# Design review: a minibinder on the strand-and-helix face of a Burkholderia regulator

The binder covers a mixed surface: exposed strands with polar and greasy patches, a neighboring loop, and an aromatic pocket beside a helix. The target is a transcriptional regulator from *Burkholderia multivorans*, possibly one domain of it. All structures and all outcomes below, whether gain, loss or no change, were computed, not measured.

Target sequence: MATKRSQKIPPPQRVEGIVFHVALHFDRWVEVIGVPFEHRGRTWAIHRSTLSDPHTPALYSVSDVETGRSLGHIMEPSIDGARTTAIQIIDRATPEQWTEFFRVAKPRARARTASA

Starting binder sequence: SNNFNFGSVNEDYVDEEMVEIIIKSLLAMSEEEREEFVEIYEKKVKRRGGPYTILILLHLMADSIEEFEERKKEREQ

A model of the two together, with the target as the first chain:
Amino acid sequence: MATKRSQKIPPPQRVEGIVFHVALHFDRWVEVIGVPFEHRGRTWAIHRSTLSDPHTPALYSVSDVETGRSLGHIMEPSIDGARTTAIQIIDRATPEQWTEFFRVAKPRARARTASA
Amino acid sequence: SNNFNFGSVNEDYVDEEMVEIIIKSLLAMSEEEREEFVEIYEKKVKRRGGPYTILILLHLMADSIEEFEERKKEREQ
């Protein structure tokens, strides 16, 4: 019954998108749409990077939805690749790195433009 | 290596407003302030390490301006 499909062209998938804000320098944000996932008690989202355009391969980044802060250079050509890489990075975070990434005591978020 | 990076805004996002703020901030600095900015910037560049793109260097400038302004604000309190 089941027929193997080519790994090169997977079937279309419906995903749920979330609209949120990615943090930029100077207390600014950019609105993006991303594919959300839960990991280590946080909601993350995979979204296009600003380097993606029609003439370069699509690259995806991963950011925390609440703070808009991005994980390090995740530049994956696929959504599944970006998610997998993000999970590996998150799983390897030491308690010190985790606390520093989410440091509540000093957000630019304290300024009303930094923390929507 | 898959090191967990901290506190970063998206280094791959640069727009005209970001560039305008960088230029305006640098032009507004006194000679003494510019020396402090350069020290902050050089330290961040060295700590990040290469390879560098122009976009990465612009983000390091923005981050350095933000730190410089935060230090200045704290001194004035």
């Amino acid at each position: 019954m089941a027929t193997k499909r080519s790994q090169k062209i997977p079937p279309p998938q419906r995903v749920e998108g979330i609209v949120f804000h990615v943090a930029l320098h100077f207390d600014r944000w950019v609105e993006v749409i991303g594919v959300p996932f839960e990991h280590r008690g946080r909601t993350w989202a995979i979204h296009r990077s600003t380097l993606s355009d029609p003439h370069t391969p699509a690259l995806y980044s991963v950011s925390d939805v609440e703070t808009g802060r991005s994980l390090g250079h995740i530049m994956e050509p696929s959504i599944d690749g970006a998610r997998t890489t993000a999970i590996q990075i998150i799983d390897r975070a030491t308690p010190e790195q985790w606390t520093e990434f989410f440091r509540v005591a000093k957000p630019r978020a304290r300024a009303r433009t930094a923390s929507a | 290596s898959n090191n967990f990076n901290f506190g970063s805004v998206n280094e791959d996002y640069v727009d005209e407003e970001m560039v305008e703020i960088i230029i305006k901030s640098l032009l507004a600095m006194s000679e003494e302030e510019r020396e402090e900015f350069v020290e902050i910037y050089e330290k961040k560049v060295k700590r990040r390490g290469g390879p560098y793109t122009i976009l990465i260097l612009l983000h390091l400038m923005a981050d350095s301006i933000e730190e410089f302004e935060e230090r200045k604000k704290e001194r004035e309190q």

In the starting model, the binder's N-terminal loop ran along target strand residues L24 and S70 and reached helix residues I89 and Q97. Its first helix met F26 and R28, with E17 and D15 forming salt bridges to R28. Its third helix lay over H25 and F26, where E66 and H59 hydrogen-bonded to H25. This design was the first baseline.

## 1. A to L at position 62

Binder A62, on the third helix, packed against target H25 and F26. For the A62L candidate, we would expect binding to be much weaker than the baseline's. The model gave no trustworthy placement for L62. Leucine is bulkier than alanine, so crowding against H25 and F26 is a plausible cause. The baseline stayed as it was.

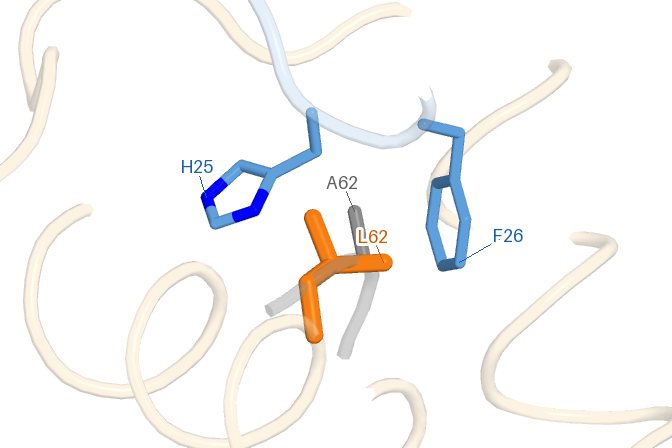
Binder A62L beside target H25 and F26, with the old side chain gray, the new one orange and target residues blue. Only one of the repeated predictions is pictured each time, with dashes for its possible hydrogen bonds; the text goes by what most predictions agree on, which may be fewer bonds.

## 2. V to Y at position 9, D to P at position 12

Both residues sat in the N-terminal loop. V9 packed on target A23, L24 and H25; D12 packed on L51. Predicted affinity after V9Y and D12P stood below that of the baseline, which was kept. Neither new side chain was placed reliably. Tyrosine is much larger than valine and proline stiffens a loop, so either could have disturbed the fit; the pair cannot be separated.

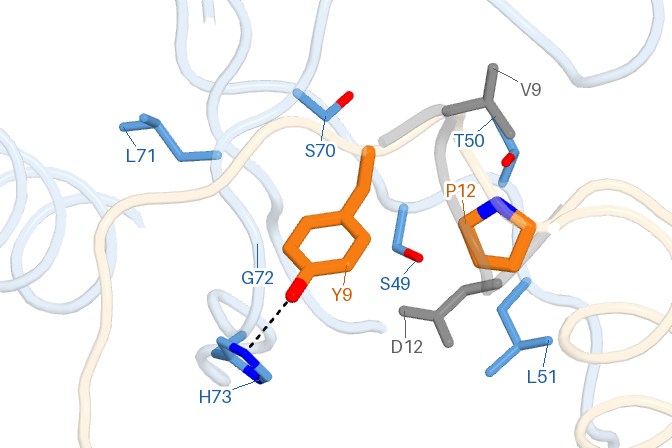
Binder V9Y and D12P near target T50, L51, S70 and H73.

## 3. F to W at 4, I to V at 21, L to V at 55, E to K at 66

F4 packed on target I89 and Q97, I21 on F26, and L55 on L51. E66 packed on H25 and F26 and hydrogen-bonded to H25 and to the backbone of F26. With all four substitutions, binding to the target probably deteriorated, and the baseline stood. The interface could not be modelled with confidence. K66 reverses a charge beside H25, but no single substitution can be blamed.

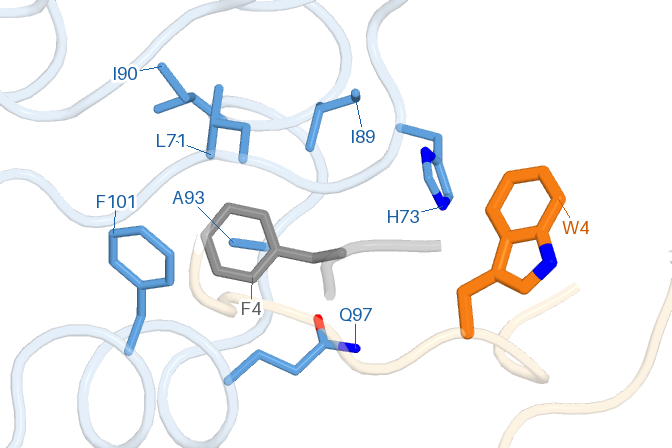
Binder F4W, laid onto the earlier pose, near target I89, Q97 and F101.

## 4. E to M at position 17

E17, on the first helix, packed on target R28 and formed a salt bridge with it. For the E17M candidate, we would expect binding to be on par with the baseline's. M17 still packed on R28 without the salt bridge; elsewhere, F4 gained contact with H73 and L55 lost L51. Methionine's long nonpolar chain may have made up for the lost charge pairing. The substitution was not carried forward.

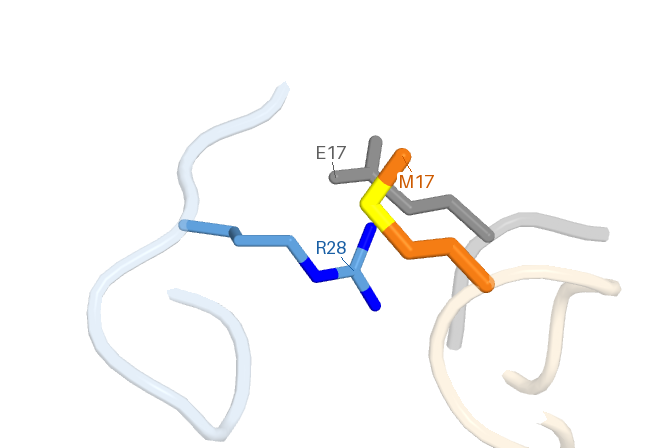
Binder E17M beside target R28.

## 5. I to F at position 21

I21 packed on target F26 from the first helix. Predicted affinity after I21F stood far below that of the baseline, which was retained. F21 had no dependable position in the model. Phenylalanine is larger and more rigid than isoleucine, so it may not have fitted the space beside F26.

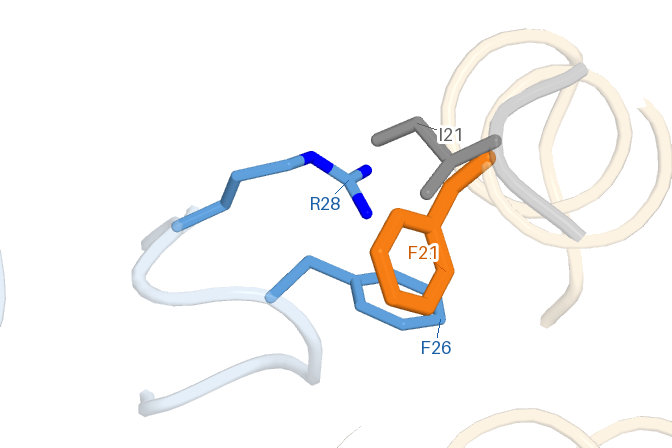
Binder I21F, laid onto the earlier pose, near target F26 and R28.

## 6. N to L at 10, Y to H at 13, L to E at 55, D to S at 63

N10 made only slight contact with the strands around target V22 and S70. Y13 packed on L24 and T50, L55 on L51, and D63 on H25. For this four-part candidate, binding to the target probably improved, and all four substitutions entered the baseline.

L10 now packed on V22, T50 and S70, while H13 kept its contacts and added a hydrogen bond to T50. E55 had no steady contact, and S63 had little. Leucine's greater greasiness may have helped at position 10, though the gain belongs to the set.

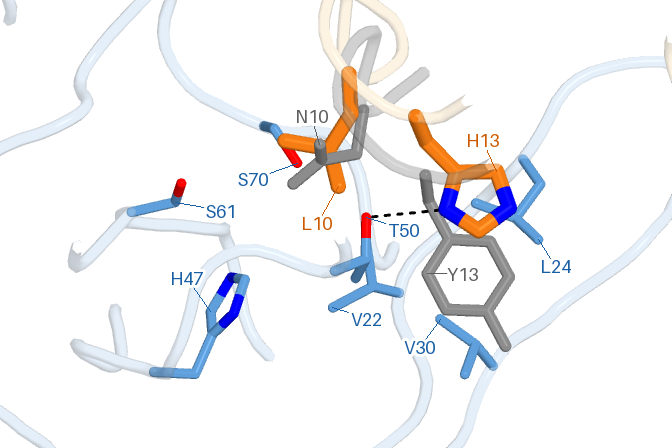
Binder N10L and Y13H near target V22, L24, T50 and S70.

## 7. G to N at 7, L to R at 10, E to Q at 17, I to Y at 65

G7 lay lightly against the target between R69 and G72. L10 packed on V22, T50 and S70, E17 held R28 by a salt bridge, and I65 packed on F26. We would expect binding with these four substitutions to be much weaker than the baseline's, so it did not change. No reliable interface emerged. R10 put a positive charge near target R69, a possible source of repulsion, but the changes were not tested apart.

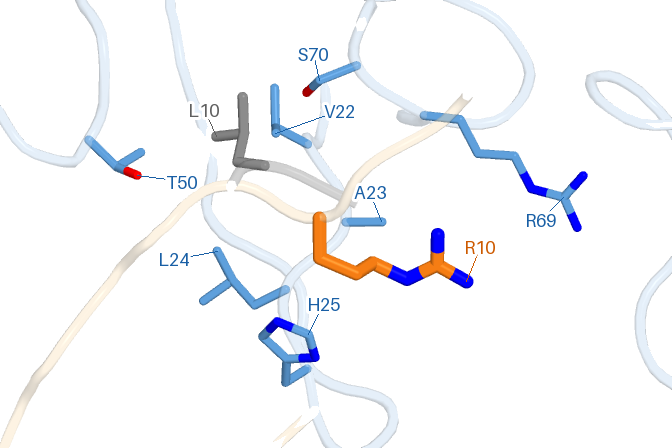
Binder L10R near target V22, T50, R69 and S70.

## 8. F to M at 6, L to E at 10, I to A at 21, E to R at 66

F6 filled a pocket lined by target L71, I89, I90, A93, Q97, W98 and F101. L10 packed on V22, T50 and S70, I21 on F26, and E66 bonded to H25 and the backbone of F26. Predicted affinity after the four substitutions stood far below that of the baseline, which remained in place. None of the new residues was placed convincingly. The set removed an aromatic ring and two greasy contacts and reversed a charge; their shares are unknown.

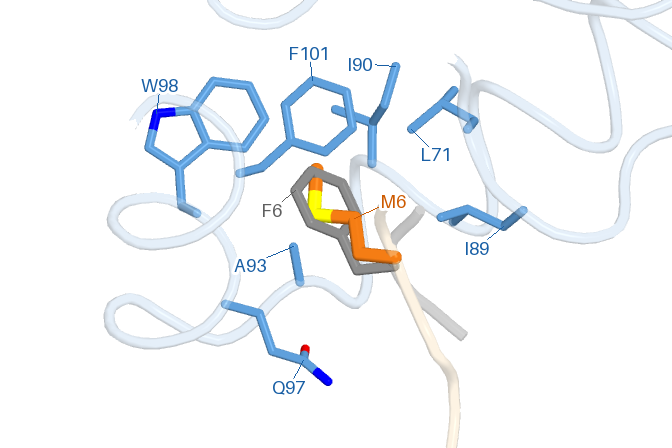
Binder F6M near target L71, I89, W98 and F101.

## 9. D to E at position 12, A to I at position 62

D12 hydrogen-bonded to target S49 and packed on L51; A62 packed on H25 and F26. With both substitutions, binding to the target probably deteriorated sharply, and the baseline held. The pose was too uncertain to read contacts from. Added bulk at position 62 is again a plausible cause, but E12 may have contributed.

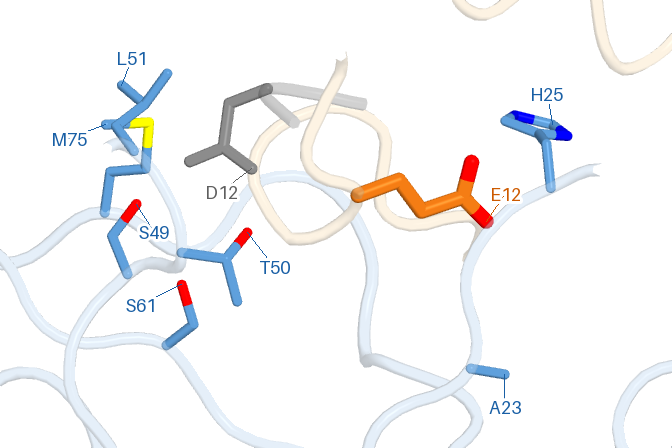
Binder D12E, laid onto the earlier pose, near target S49, T50 and L51.

## 10. L to E at position 10, D to F at position 15

L10 packed on target V22, T50 and S70, and D15 formed a salt bridge with R28. For this pair, we would expect binding to be weaker than the baseline's, which stayed. E10 lost steady contact, and F15 packed on D53. F6 also lost I90, and the backbone bond between S8 and S70 disappeared. Losing a greasy contact and a charge pairing fits the result, without showing which mattered more.

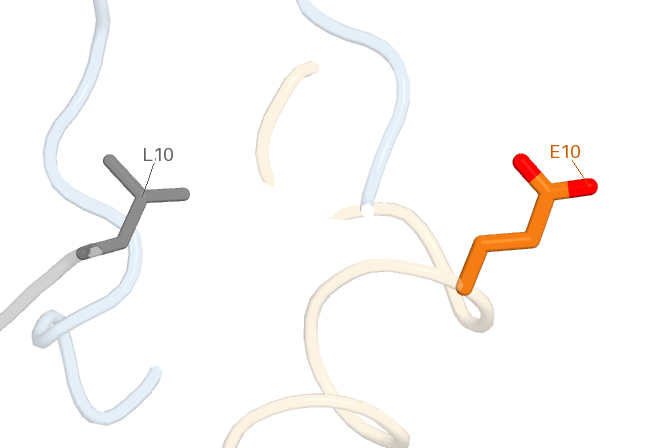
Binder L10E, with the old binder laid onto the new pose.

## 11. D to K at position 12, M to T at position 18

D12 hydrogen-bonded to target S49 and packed on L51. M18, on the first helix, only brushed H25, F26 and R28. Predicted affinity after D12K and M18T stood above that of the baseline, and both were carried forward.

The pose shifted. K12 packed on A23, L24 and H25; T18 packed on H25 and F26 and hydrogen-bonded to R28. E11 and H13 gained backbone bonds to S70 and A23, while S8 lost its own to S70. Lysine's long chain could supply contact along the strand, but the pair shares the credit.

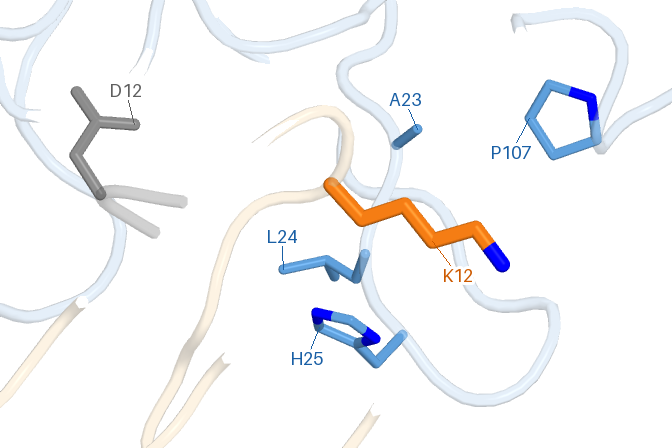
Binder D12K, with the old binder laid onto the new pose, near target A23, L24 and H25.

## 12. F to W at 6, L to K at 10, H to D at 13, A to S at 62

F6 occupied the pocket around target W98 and F101, and L10 now touched S70 and L71 only lightly. H13 packed on V22, A23, T50 and S70, with hydrogen bonds to S63 and the backbones of A23 and H25. A62 packed on H25 and F26. With these four substitutions, binding to the target probably deteriorated badly, and the baseline was unchanged.

W6 kept the pocket contacts and added a bond to the backbone of Q97, and S62 kept its neighbors. D13, however, retained only faint contact with L24 and T50, and K12 lost A23 and L24. The smaller, acidic D13 may have cost the most, though this was not isolated.

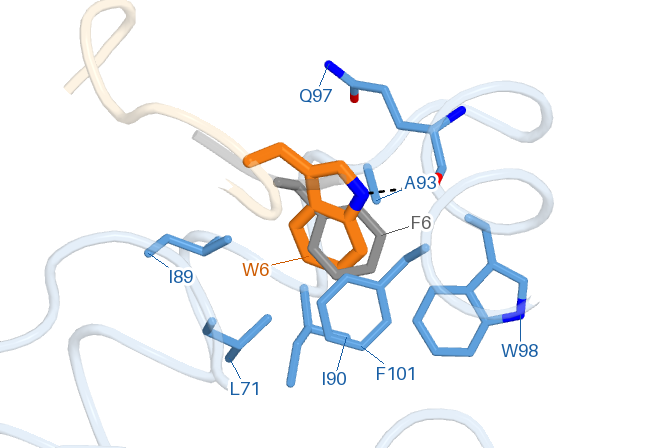
Binder F6W near target L71, I89, W98 and F101.

## 13. D to A at position 15, E to R at position 17

D15 packed on target L24 and T50, E17 packed on R28, and both formed salt bridges with R28. For the D15A and E17R candidate, we would expect binding to be much weaker than the baseline's, which was kept. The binder settled into a different pose, with A15 on L51 and R17 scarcely meeting R28. Removing both negative charges and placing arginine near arginine probably favored repulsion.

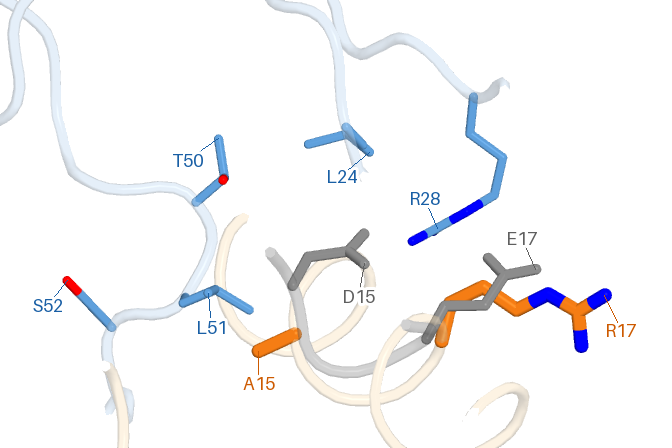
Binder D15A and E17R near target L24, R28, T50 and L51.

## 14. E to Y at position 11, A to M at position 62

E11 made a backbone-to-backbone hydrogen bond with target S70, and A62 packed on H25 and F26. Predicted affinity after the pair stood far below that of the baseline, which was retained. Neither new residue could be located with confidence. Both are bulkier than those they replaced, so crowding is possible at either site.

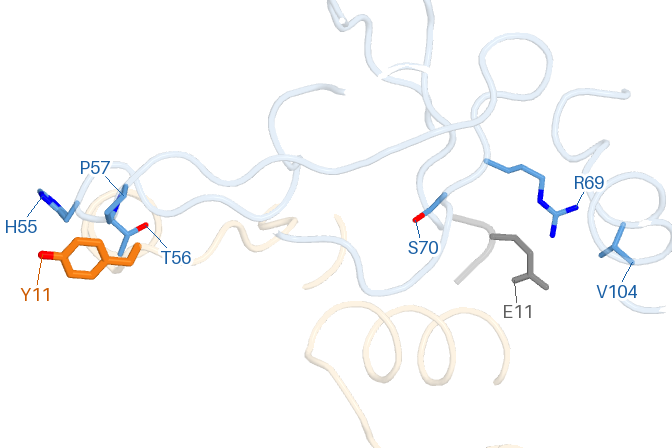
Binder E11Y, laid onto the earlier pose, near target R69, S70 and V104.

## 15. K to R at position 43

K43, on the second helix, had no steady contact with the target. After K43R, binding to the target probably improved by a large margin, and the substitution joined the baseline. R43 did not touch the target either, and F6 lost its contact with I89. Charge was conserved, and the contacts do not explain the gain.

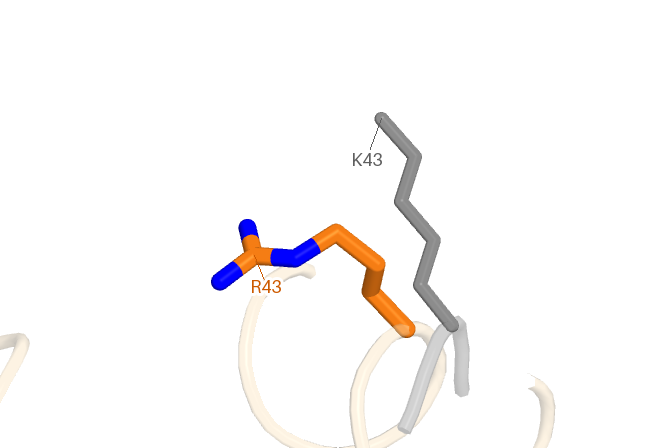
Binder K43R, with no target residue close enough to be drawn.

## 16. K to Q at position 12

K12 packed on target A23, L24, H25 and R69, despite the like charge of R69. For the K12Q candidate, we would expect binding to be much weaker than the baseline's, so K12 stayed. Q12 packed on and hydrogen-bonded to H25 but lost its other neighbors. L10 also lost L71 and F102, and E11 lost its backbone bond to S70. Glutamine's shorter side chain may explain the reduced contact.

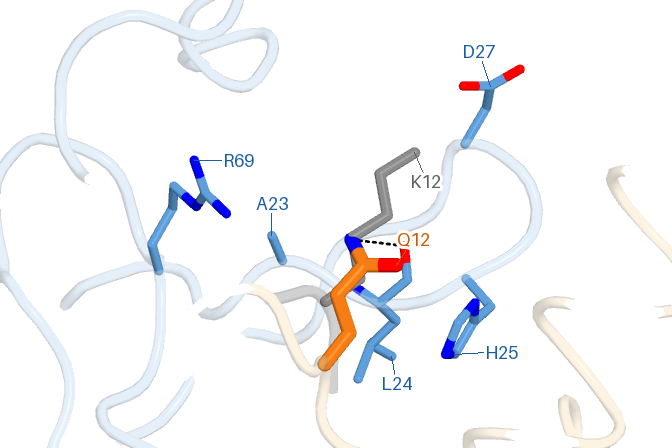
Binder K12Q near target A23, L24, H25 and R69.

## 17. K to S at position 12

K12 was in the same setting, along A23, L24, H25 and R69. Predicted affinity after K12S stood far below that of the baseline, which was unchanged. S12 still packed on L24 and H25, but the pose shifted: F6 gained L71, I89 and A93, while L10 lost R69, L71 and F102. Serine is far shorter than lysine, which fits the loss of A23 and R69.

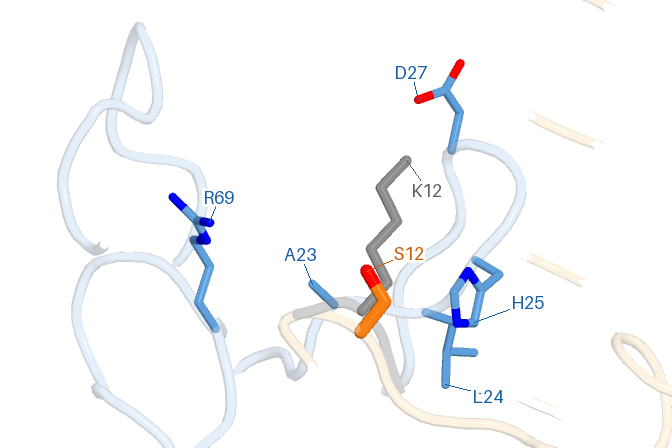
Binder K12S near target A23, L24, H25 and R69.

## The best design

The K43R candidate was the best overall, with predicted binding far stronger than the starting design's. It carried L10, K12, H13, T18, R43, E55 and S63.

Best binder sequence: SNNFNFGSVLEKHVDEETVEIIIKSLLAMSEEEREEFVEIYERKVKRRGGPYTIEILLHLMASSIEEFEERKKEREQ

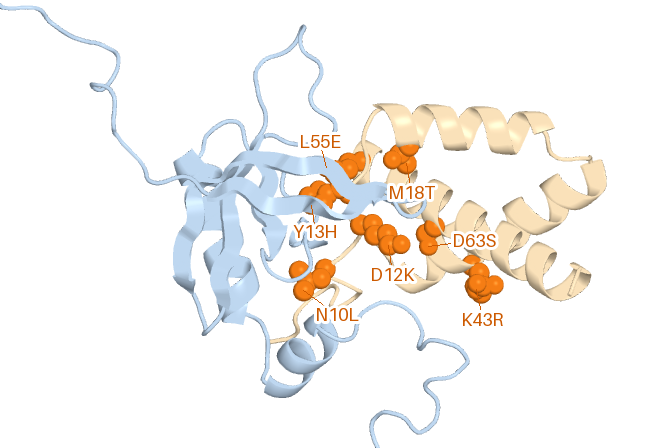
The whole complex, with the target pale blue, the binder pale orange and side chains changed from the start shown as orange spheres.

## What this target wants from a binder

The predictions favor a loop that lies along the target's strands. Position 12 has the clearest lesson: keep a long lysine over A23, L24 and H25, since glutamine and serine each did much worse alone. Position 10 appears to want a greasy residue facing L71 and F102; every charged replacement accompanied a loss, though always alongside other changes. Histidine at 13 suits the polar strand edge in the best model, with bonds to S63 and nearby backbone.

Beside F26, the predictions favor isoleucine at 21 over phenylalanine. Position 62 wants a small residue: leucine failed alone, and isoleucine and methionine failed in combinations. Near R28, acidic residues at 15 and 17 are sensible, but methionine at 17 was neutral, so that salt bridge looks dispensable. Avoid adding positive charge there. Keeping E66 near H25 is reasonable, though its replacements were never tested alone.

Finally, keep R43. Its large predicted benefit came without target contact, a reminder that interface contacts do not account for everything.